# Designing an antibody Fv against an HMA domain-containing protein

The target is an HMA domain-containing protein from the Terrabacteria group: MTRTYIVEGMKNERAVRRIERALFRIDDISYEINFEQSTVIVFFSKMVDDDKVISAISRAGYRAMRL

Starting Fv, numbered sequentially along each chain: VH: QVQLQQWGAGLLKPSETLSLTCAVYGGAVRKDTWSWIRQPPGKGLEWIGEIKKGGSTSYNPSLKSRVTISVDTSKNQFSLKLSSVTAADTAVYYCARIDFPGASTNLDNWGQGTLVTVSS VL: DVVMTQSPLSLPVTPGEPASISCRSSQSLLDSNGNNYLDWYLQKPGQSPQLLIYLVSNRFSGVPDRFSGSGSGTDFTLKISRVEAEDVGVYYCMQSISLPLTFGQGTKVEIK

Predicted starting complex, target first:
């Protein structure tokens, strides 16, 4: 199962690392981050709350919206 | 306390694939992030890449096209493959755990190291 | 890549005396959360590297209190208040603000 988020302000590898640190706290997910496309793709086998992902990215300083 | 034991072939010819394995004791490979680092003889440390919880990978751009890091959860191991080696890949290779205390990224536990020599 | 530059590269010391190692980064390691993503490692002769200090100044478990770290932004320092024979080896700083993770070139501490 996958979800794609558009992430505003994610412009370089520094932003990518911030988001990775925030997502590390969410168990049982993997992800692909593409700052050039402003996307975070989350892969999961157990249901994950959108608000948990969005809140983690918000704590890293970026605004995310589910596509 | 997590302990790491690594092994793999130490002598390669150019164009071969480097393959190393790291076994995790006292912890679960699926629960942490795991990294490979190398050190050419008499030189400094170079981060190769990492595999995170859930299987996401990040690789050093200098090596990205040649590197694969994988996890085998049934054996509690992770591995490094580096394809198309040359003499420049001669180094001691280390596996390590990445821990996130206080939102840090640090290499808090290291394997014993494996010297890989690529003949010239 | 964030470039990490250490000085000195060689540091002969007399046991019992202090030692100081400088690390400079090509970009600020200070994040908006107030943390500086700078760690210190020691590689003793014939051994794997070991973590000493994380986030500038936090001693890792089992690290003696003679080791301390300080700094912010782009300039960081590791201090050993009184060098002991077991402290010889190569010290590395490492940044984790951005991938790839990058190390300083190392500072070799040895007894003179």
């Amino acid at each position: 199962m996958t979800r794609t988020y558009i992430v505003e302000g994610m412009k370089n590898e520094r932003a990518v690392r911030r988001i990775e640190r925030a997502l590390f706290r969410i168990d049982d997910i993997s992800y692909e981050i593409n700052f050039e496309q402003s996307t975070v793709i989350v892969f999961f086998s157990k249901m994950v709350d959108d608000d948990k992902v969005i809140s983690a990215i918000s704590r890293a300083g970026y605004r995310a919206m589910r596509l | 306390q997590v302990q790491l034991q690594q092994w793999g072939a130490g002598l390669l010819k150019p164009s071969e694939t480097l393959s190393l394995t790291c076994a995790v004791y006292g912890g679960a490979v699926r629960k942490d992030t795991w990294s490979w680092i190398r050190q050419p003889p008499g030189k400094g440390l170079e981060w190769i890449g990492e595999i995170k919880k859930g299987g996401s990978t990040s690789y050093n751009p200098s090596l990205k096209s040649r590197v694969t890091i994988s996890v085998d959860t049934s054996k509690n191991q992770f591995s490094l493959k580096l394809s198309s080696v040359t003499a420049a890949d001669t180094a001691v290779y280390y596996c390590a755990r990445i821990d996130f205390p206080g939102a840090s990224t640090n290499l808090d536990n290291w394997g014993q190291g494996t010297l890989v020599t690529v003949s010239s | 890549d964030v470039v990490m530059t250490q000085s000195p590269l060689s540091l002969p010391v007399t046991p019992g005396e202090p030692a100081s190692i400088s690390c400079r980064s090509s970009q600020s390691l200070l994040d908006s959360n107030g943390n500086n993503y700078l760690d210190w490692y020691l590689q003793k002769p014939g051994q794997s590297p070991q973590l000493l200090i994380y986030l500038v100044s936090n001693r890792f478990s089992g690290v003696p209190d003679r080791f301390s770290g300080s700094g912010s932004g782009t300039d960081f320092t590791l201090k050993i208040s009184r060098v002991e024979a077991e402290d010889v080896g190569v010290y590395y700083c490492m940044q984790s603000i951005s991938l790839p993770l990058t190390f300083g070139q190392g500072t070799k501490v040895e007894i003179k």

All complexes here are modeled, and all binding outcomes are predictions rather than measurements.

## CDR-L3, CDR-H2 and nearby loops

Entry for VL S98Q: relative to the starting Fv, predicted binding improves. In CDR-L3, Ser98 only grazes target Glu13, Arg14 and Arg17. The longer glutamine packs against Glu13 and Arg14 and hydrogen-bonds to the latter, so added reach probably explains the gain. Target Arg14 also trades a hydrogen bond with the VL Leu30 backbone for one with VL Gln27. This design becomes the template for further substitutions.

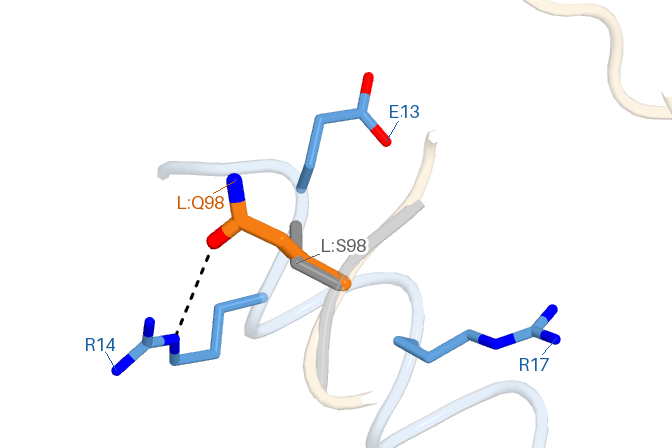
VL S98Q beside target Glu13, Arg14 and Arg17, with the old side chain gray, the new one orange and target residues blue. Dashes in these pictures mark polar contacts in a single prediction; the description keeps to bonds found in a majority of the models.

In the design with VH G54D and S56F plus VL Q27T and L101V, the predicted interaction is greatly weakened. In the template, the VH Gly54 backbone hydrogen-bonds to target Ser30, VH Ser56 to the backbone of target Tyr31, and VL Gln27 to target Arg14. VL Leu101 brushes target Arg17. The variant has no reliable placement. Larger CDR-H2 side chains may crowd the target strand, but no single substitution can be blamed.

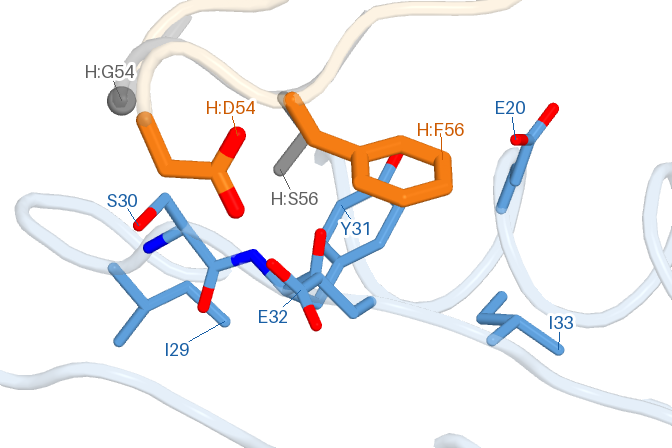
VH S56F and G54D laid onto the template's pose, near target Glu20, Ser30 and Tyr31.

If you make VL L99R in the template, expected binding goes down sharply. Leu99 in CDR-L3 rests against target Arg17, and the arginine variant yields no trustworthy complex. A likely reason is that a nonpolar contact gives way to a positive charge facing an arginine-rich helix.

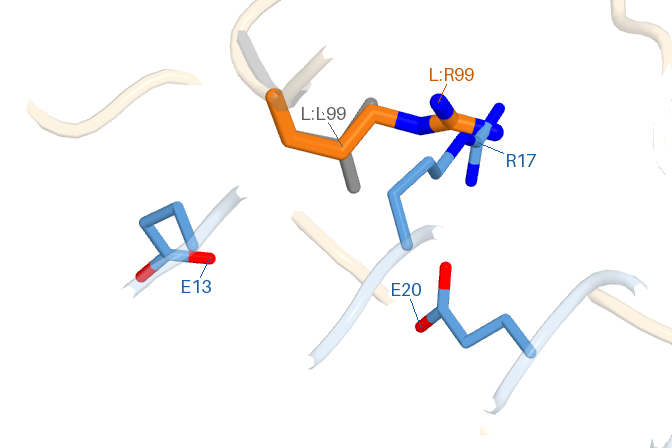
VL L99R superimposed on the template's pose, with target Glu13, Arg17 and Glu20.

Entry for VH G55R, S56K and N106A with VL Y37N: predicted binding deteriorates severely. In the template, VH Ser56 bonds to the target Tyr31 backbone and VL Tyr37 packs against target Arg21, while VH Gly55 and Asn106 skim target Ser30 and Arg17, respectively. The new contacts are uncertain. Lost aromatic packing and two added positive charges are both plausible costs.

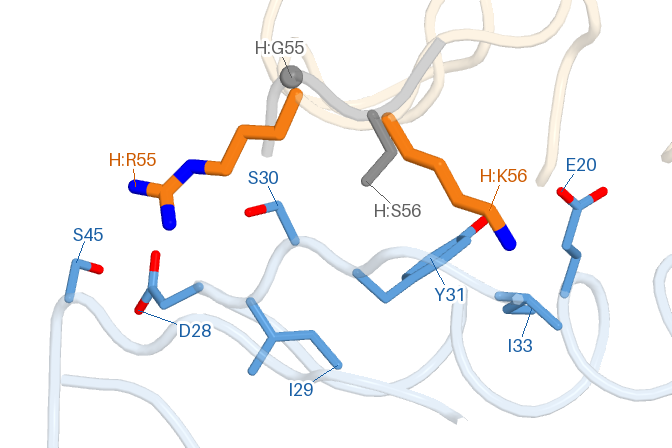
VH S56K and G55R laid onto the template's pose, near target Glu20, Asp28, Ser30 and Tyr31.

## CDR-H3 and the loops around the target helix

In the design with VH F100M and T105D plus VL S96G, the modeled interaction is strengthened. In CDR-H3, Thr105 has no lasting target contact, whereas Asp105 forms salt bridges with target Arg17 and Arg21, one helical turn apart. VH Phe100 packs against target Arg17 and Phe24, and the flexible methionine adds Glu20 and Arg21. VL residue 96 keeps its backbone hydrogen bond to target Arg21. Charge pairing and broader packing may both help, though their effects are not separated. All three substitutions enter the template.

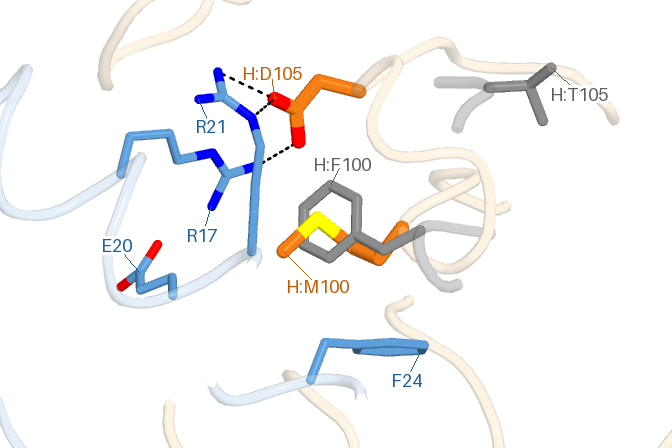
VH F100M and T105D with target Arg17, Glu20, Arg21 and Phe24.

If you make VH D32E and S104I with VL L101Y, predicted binding falls steeply. VH Asp32 only brushes target Phe24, and neither VH Ser104 nor VL Leu101 steadily touches the target in this template. The variant cannot be placed with confidence, and such sparse contacts do not explain the loss.

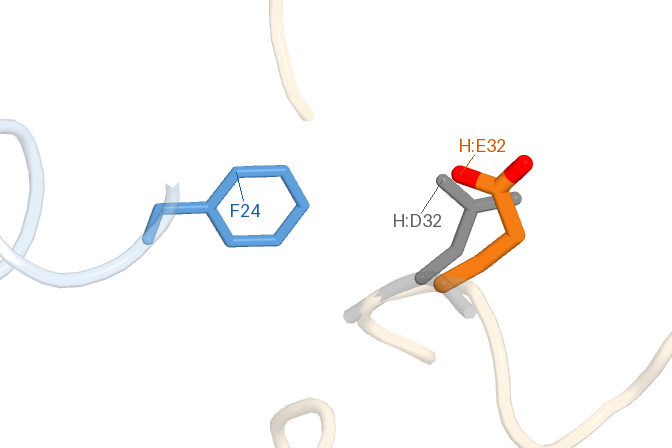
VH D32E laid onto the template's pose, near target Phe24.

Entry for VH P101T with VL S28A and D31S: relative to the template, computed binding deteriorates greatly. In CDR-L1, Asp31 packs against target Arg18 and forms a salt bridge with it, while the neutral serine hardly reaches it. VH Pro101 lies against target Phe24, but threonine only skims Phe24 and Arg25. VL residue 28 keeps its backbone hydrogen bond to target Arg14, leaving the lost bridge and looser packing as the likelier causes.

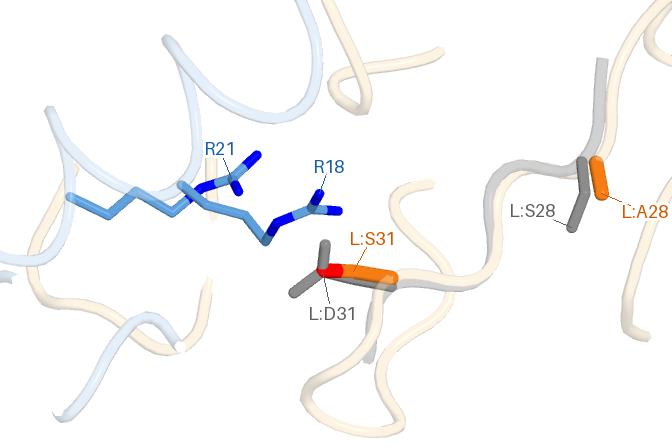
VL D31S and S28A with target Arg18 and Arg21.

In the design with VH G54A, S56F and D105I plus VL Y37N, the predicted interaction is much weaker, and no dependable pose emerges. Isoleucine cannot replace the salt bridges from VH Asp105 to target Arg17 and Arg21. Also at stake are VL Tyr37 on target Arg21, VH Ser56 on target Tyr31, and the light touch of VH Gly54 on target Ile29 and Ser30. Any of these changes could contribute.

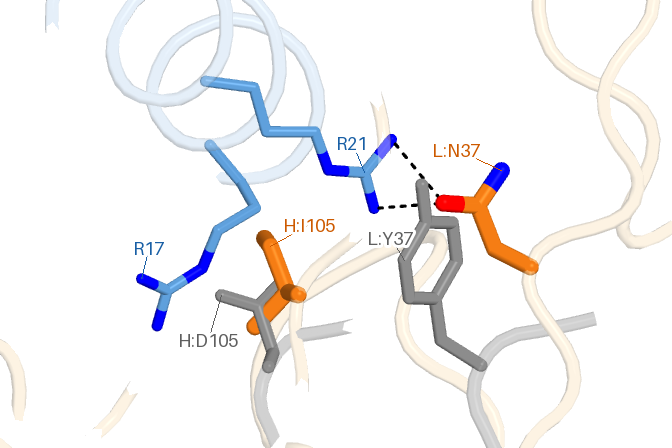
VH D105I and VL Y37N with target Arg17 and Arg21.

## The margins of the interface

If you make VL L101Y alone, predicted binding goes down. This CDR-L3 leucine has no stable target contact, and tyrosine gains a hydrogen bond to target Arg17, so the contacts do not account for the result. Perhaps accommodating the ring costs more than the bond returns.

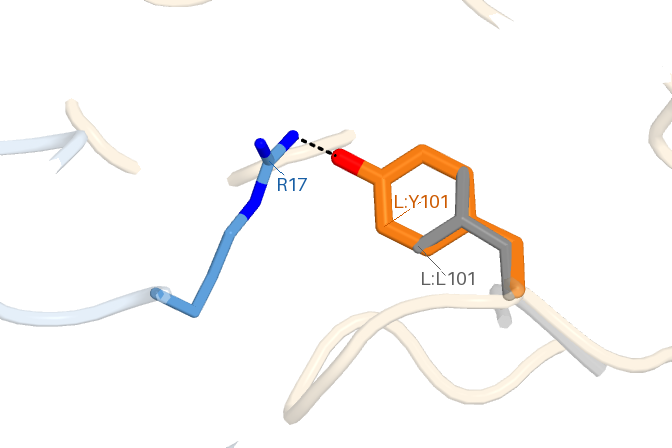
VL L101Y beside target Arg17.

Entry for VH D32E alone: modeled binding deteriorates sharply. Asp32 in CDR-H1 grazes target Phe24, while glutamate, with the same charge and one more methylene, makes no persistent contact. So small a contact change leaves the loss unexplained, although aspartate might support the loop's shape. Both this substitution and VL L101Y are thus unfavorable without VH S104I, which accompanies them in the earlier design.

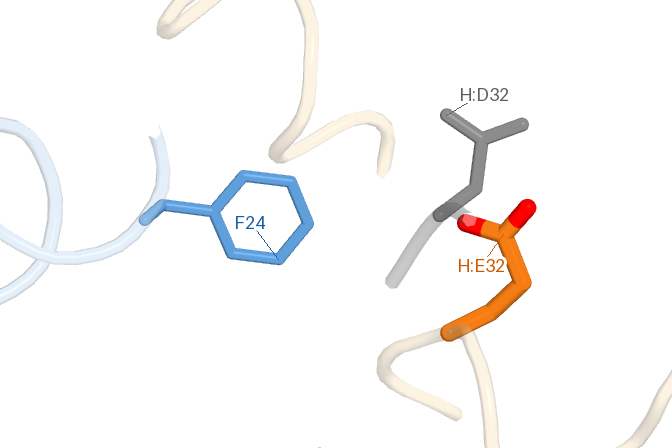
VH D32E beside target Phe24.

## Contacts along the target helix and strand

In the design with VH T33I, G54N and M100Q plus VL Q98I, the computed interaction is greatly weakened. In the template, VH Met100 packs across target Arg17, Glu20, Arg21 and Phe24, and VL Gln98 against target Glu13. VH Thr33 lightly touches target Phe24, as VH Gly54 does Ile29 and Ser30. With no credible pose for the variant, a polar amide beside the Phe24 ring is just one possible cause.

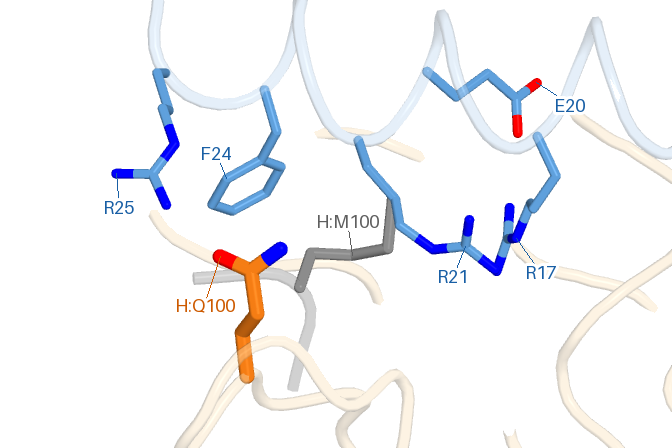
VH M100Q superimposed on the template's pose, with target Arg17, Glu20, Arg21 and Phe24.

If you make VH G55L and S56D with VL Y37F, expected binding drops a long way, and the binding geometry is unresolved. VH Gly55 sits at the edge of target Ser30, and VH Ser56 bonds to the target Tyr31 backbone, so added bulk and charge may fit poorly against this strand. At VL position 37, phenylalanine keeps a ring that could meet target Arg21, but the hydroxyl's role is not isolated.

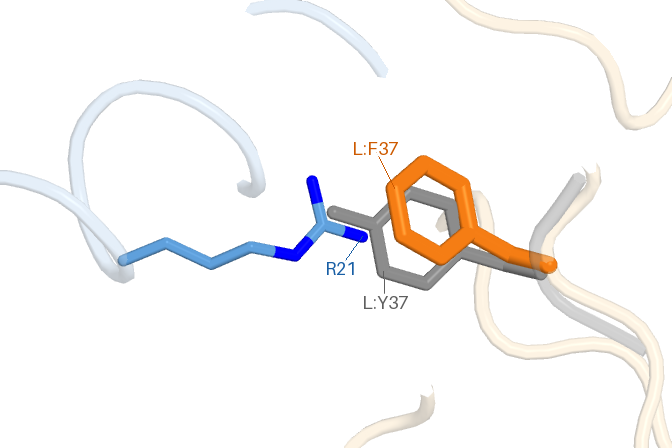
VL Y37F laid onto the template's pose, beside target Arg21.

Entry for VH P101L and D105S with VL D31Y: predicted binding deteriorates heavily, with no convincing complex. The design removes the carboxylates that pair VH Asp105 with target Arg17 and Arg21, and VL Asp31 with target Arg18. It also replaces the proline resting on target Phe24. Poorer charge complementarity is a reasonable inference, though a change in CDR-H3 shape could add to it.

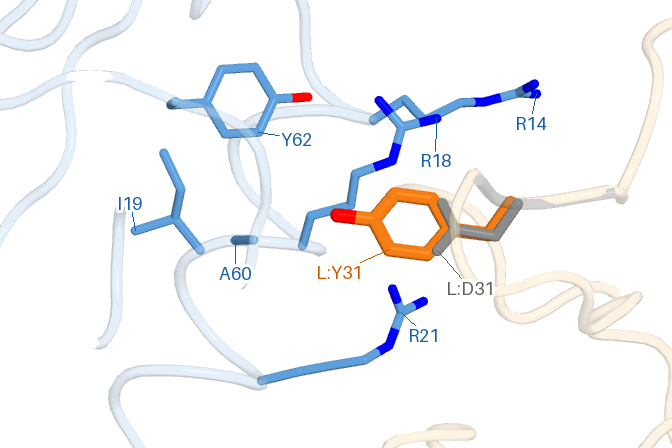
VL D31Y superimposed on the template's pose, near target Arg14, Arg18 and Arg21.

In the VH S56N design, the modeled interaction is far weaker. Ser56 in CDR-H2 both packs against target Tyr31 and hydrogen-bonds to its backbone. Asparagine keeps the bond but loses the packing. This suggests a close fit that suits a small side chain, consistent with the losses in designs carrying phenylalanine, lysine or aspartate here.

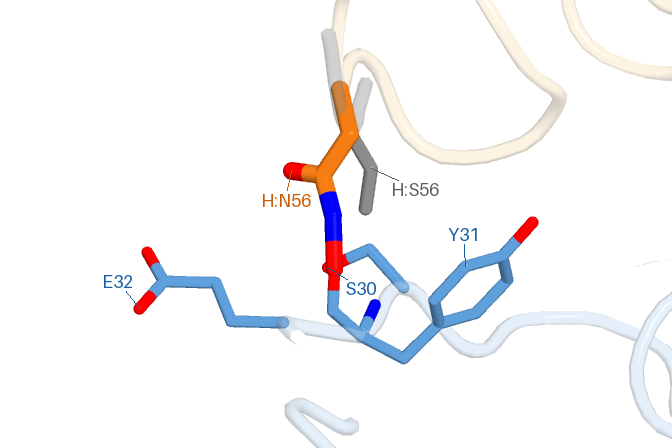
VH S56N with target Ser30, Tyr31 and Glu32.

## Around target Phe24 and Arg17

If you make VH T33N, I98V and N106S with VL V56A, predicted binding goes up. In CDR-H1, Asn33 packs against target Phe24, which threonine only grazes. VH residue 98 stays in marginal contact with target Arg17, and VH residue 106 and VL residue 56 have no steady target contact before or after. The closer packing may explain the gain, but the three smaller side chains could act indirectly. All four substitutions join the template.

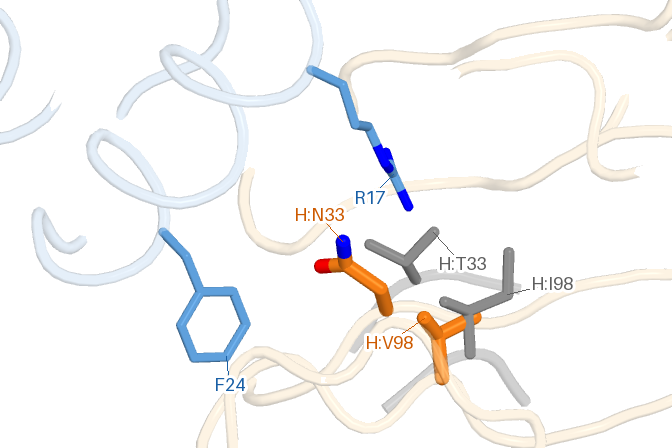
VH T33N and I98V with target Arg17 and Phe24.

Entry for VH S58D, M100Y and D105S with VL Q98D: relative to the template, computed binding deteriorates severely, and the pose is uncertain. Serine gives up the VH Asp105 salt bridges to target Arg17 and Arg21, and a rigid ring replaces the methionine lying on target Arg21 and Phe24. The new aspartates may also be repelled, since VH Ser58 borders target Glu20 and VL Gln98 packs against target Glu13.

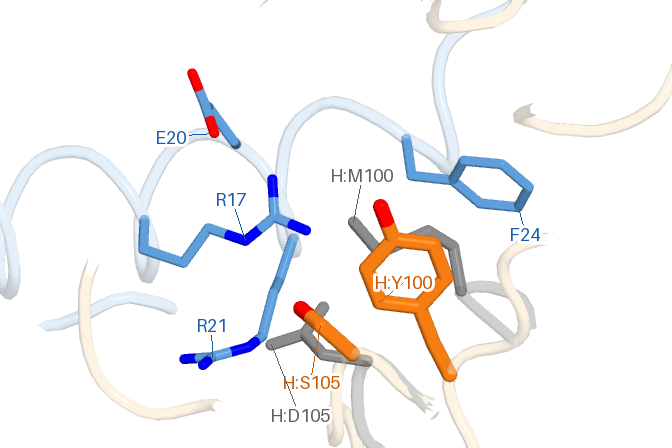
VH M100Y and D105S laid onto the template's pose, with target Arg17, Glu20, Arg21 and Phe24.

## What the target wants from a binder

The best design carries VH T33N, I98V, F100M, T105D and N106S with VL V56A, S96G and S98Q. Its interface is modeled with confidence, and it is predicted to bind far better than the starting Fv.

Its sequence is: VH: QVQLQQWGAGLLKPSETLSLTCAVYGGAVRKDNWSWIRQPPGKGLEWIGEIKKGGSTSYNPSLKSRVTISVDTSKNQFSLKLSSVTAADTAVYYCARVDMPGASDSLDNWGQGTLVTVSS VL: DVVMTQSPLSLPVTPGEPASISCRSSQSLLDSNGNNYLDWYLQKPGQSPQLLIYLASNRFSGVPDRFSGSGSGTDFTLKISRVEAEDVGVYYCMQGIQLPLTFGQGTKVEIK

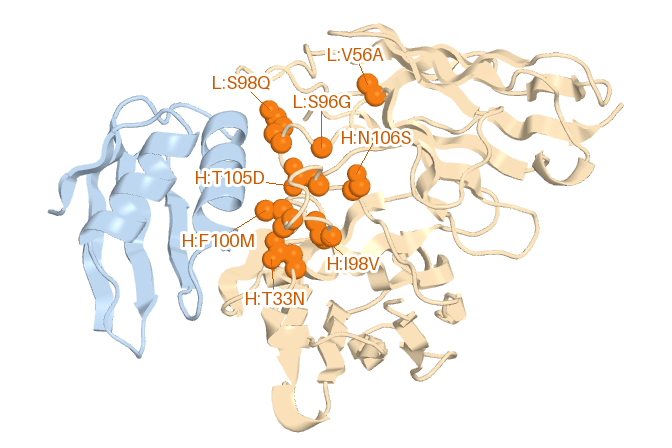
The whole final complex, with the target pale blue, the binder pale orange and side chains that differ from the start as orange spheres.

The predictions favor carboxylates aimed at the target's helical arginines: VH Asp105 at Arg17 and Arg21, VH Glu50 at Arg17, and VL Asp31 at Arg18. Uncharged side chains pack around them, with VL Ile97, Leu99 and Tyr37 on target Arg14, Arg17 and Arg21, respectively, and the long, polar VL Gln98 on target Glu13. Positive charge has a place opposite target acids, where VH Lys52 pairs with Glu20 and VH Lys53 with Asp27.

They also favor surrounding target Phe24 with VH Met100, Pro101 and Asn33, and keeping CDR-H2 compact against the target strand, with serine at VH position 56.

Single substitutions argue against arginine at VL 99, tyrosine at VL 101, glutamate at VH 32 and asparagine at VH 56. Combined designs suggest, less firmly, avoiding bulk at VH Gly54 and Gly55, new acids beside target Glu13 or Glu20, and the loss of the aspartates that bridge the target's arginines.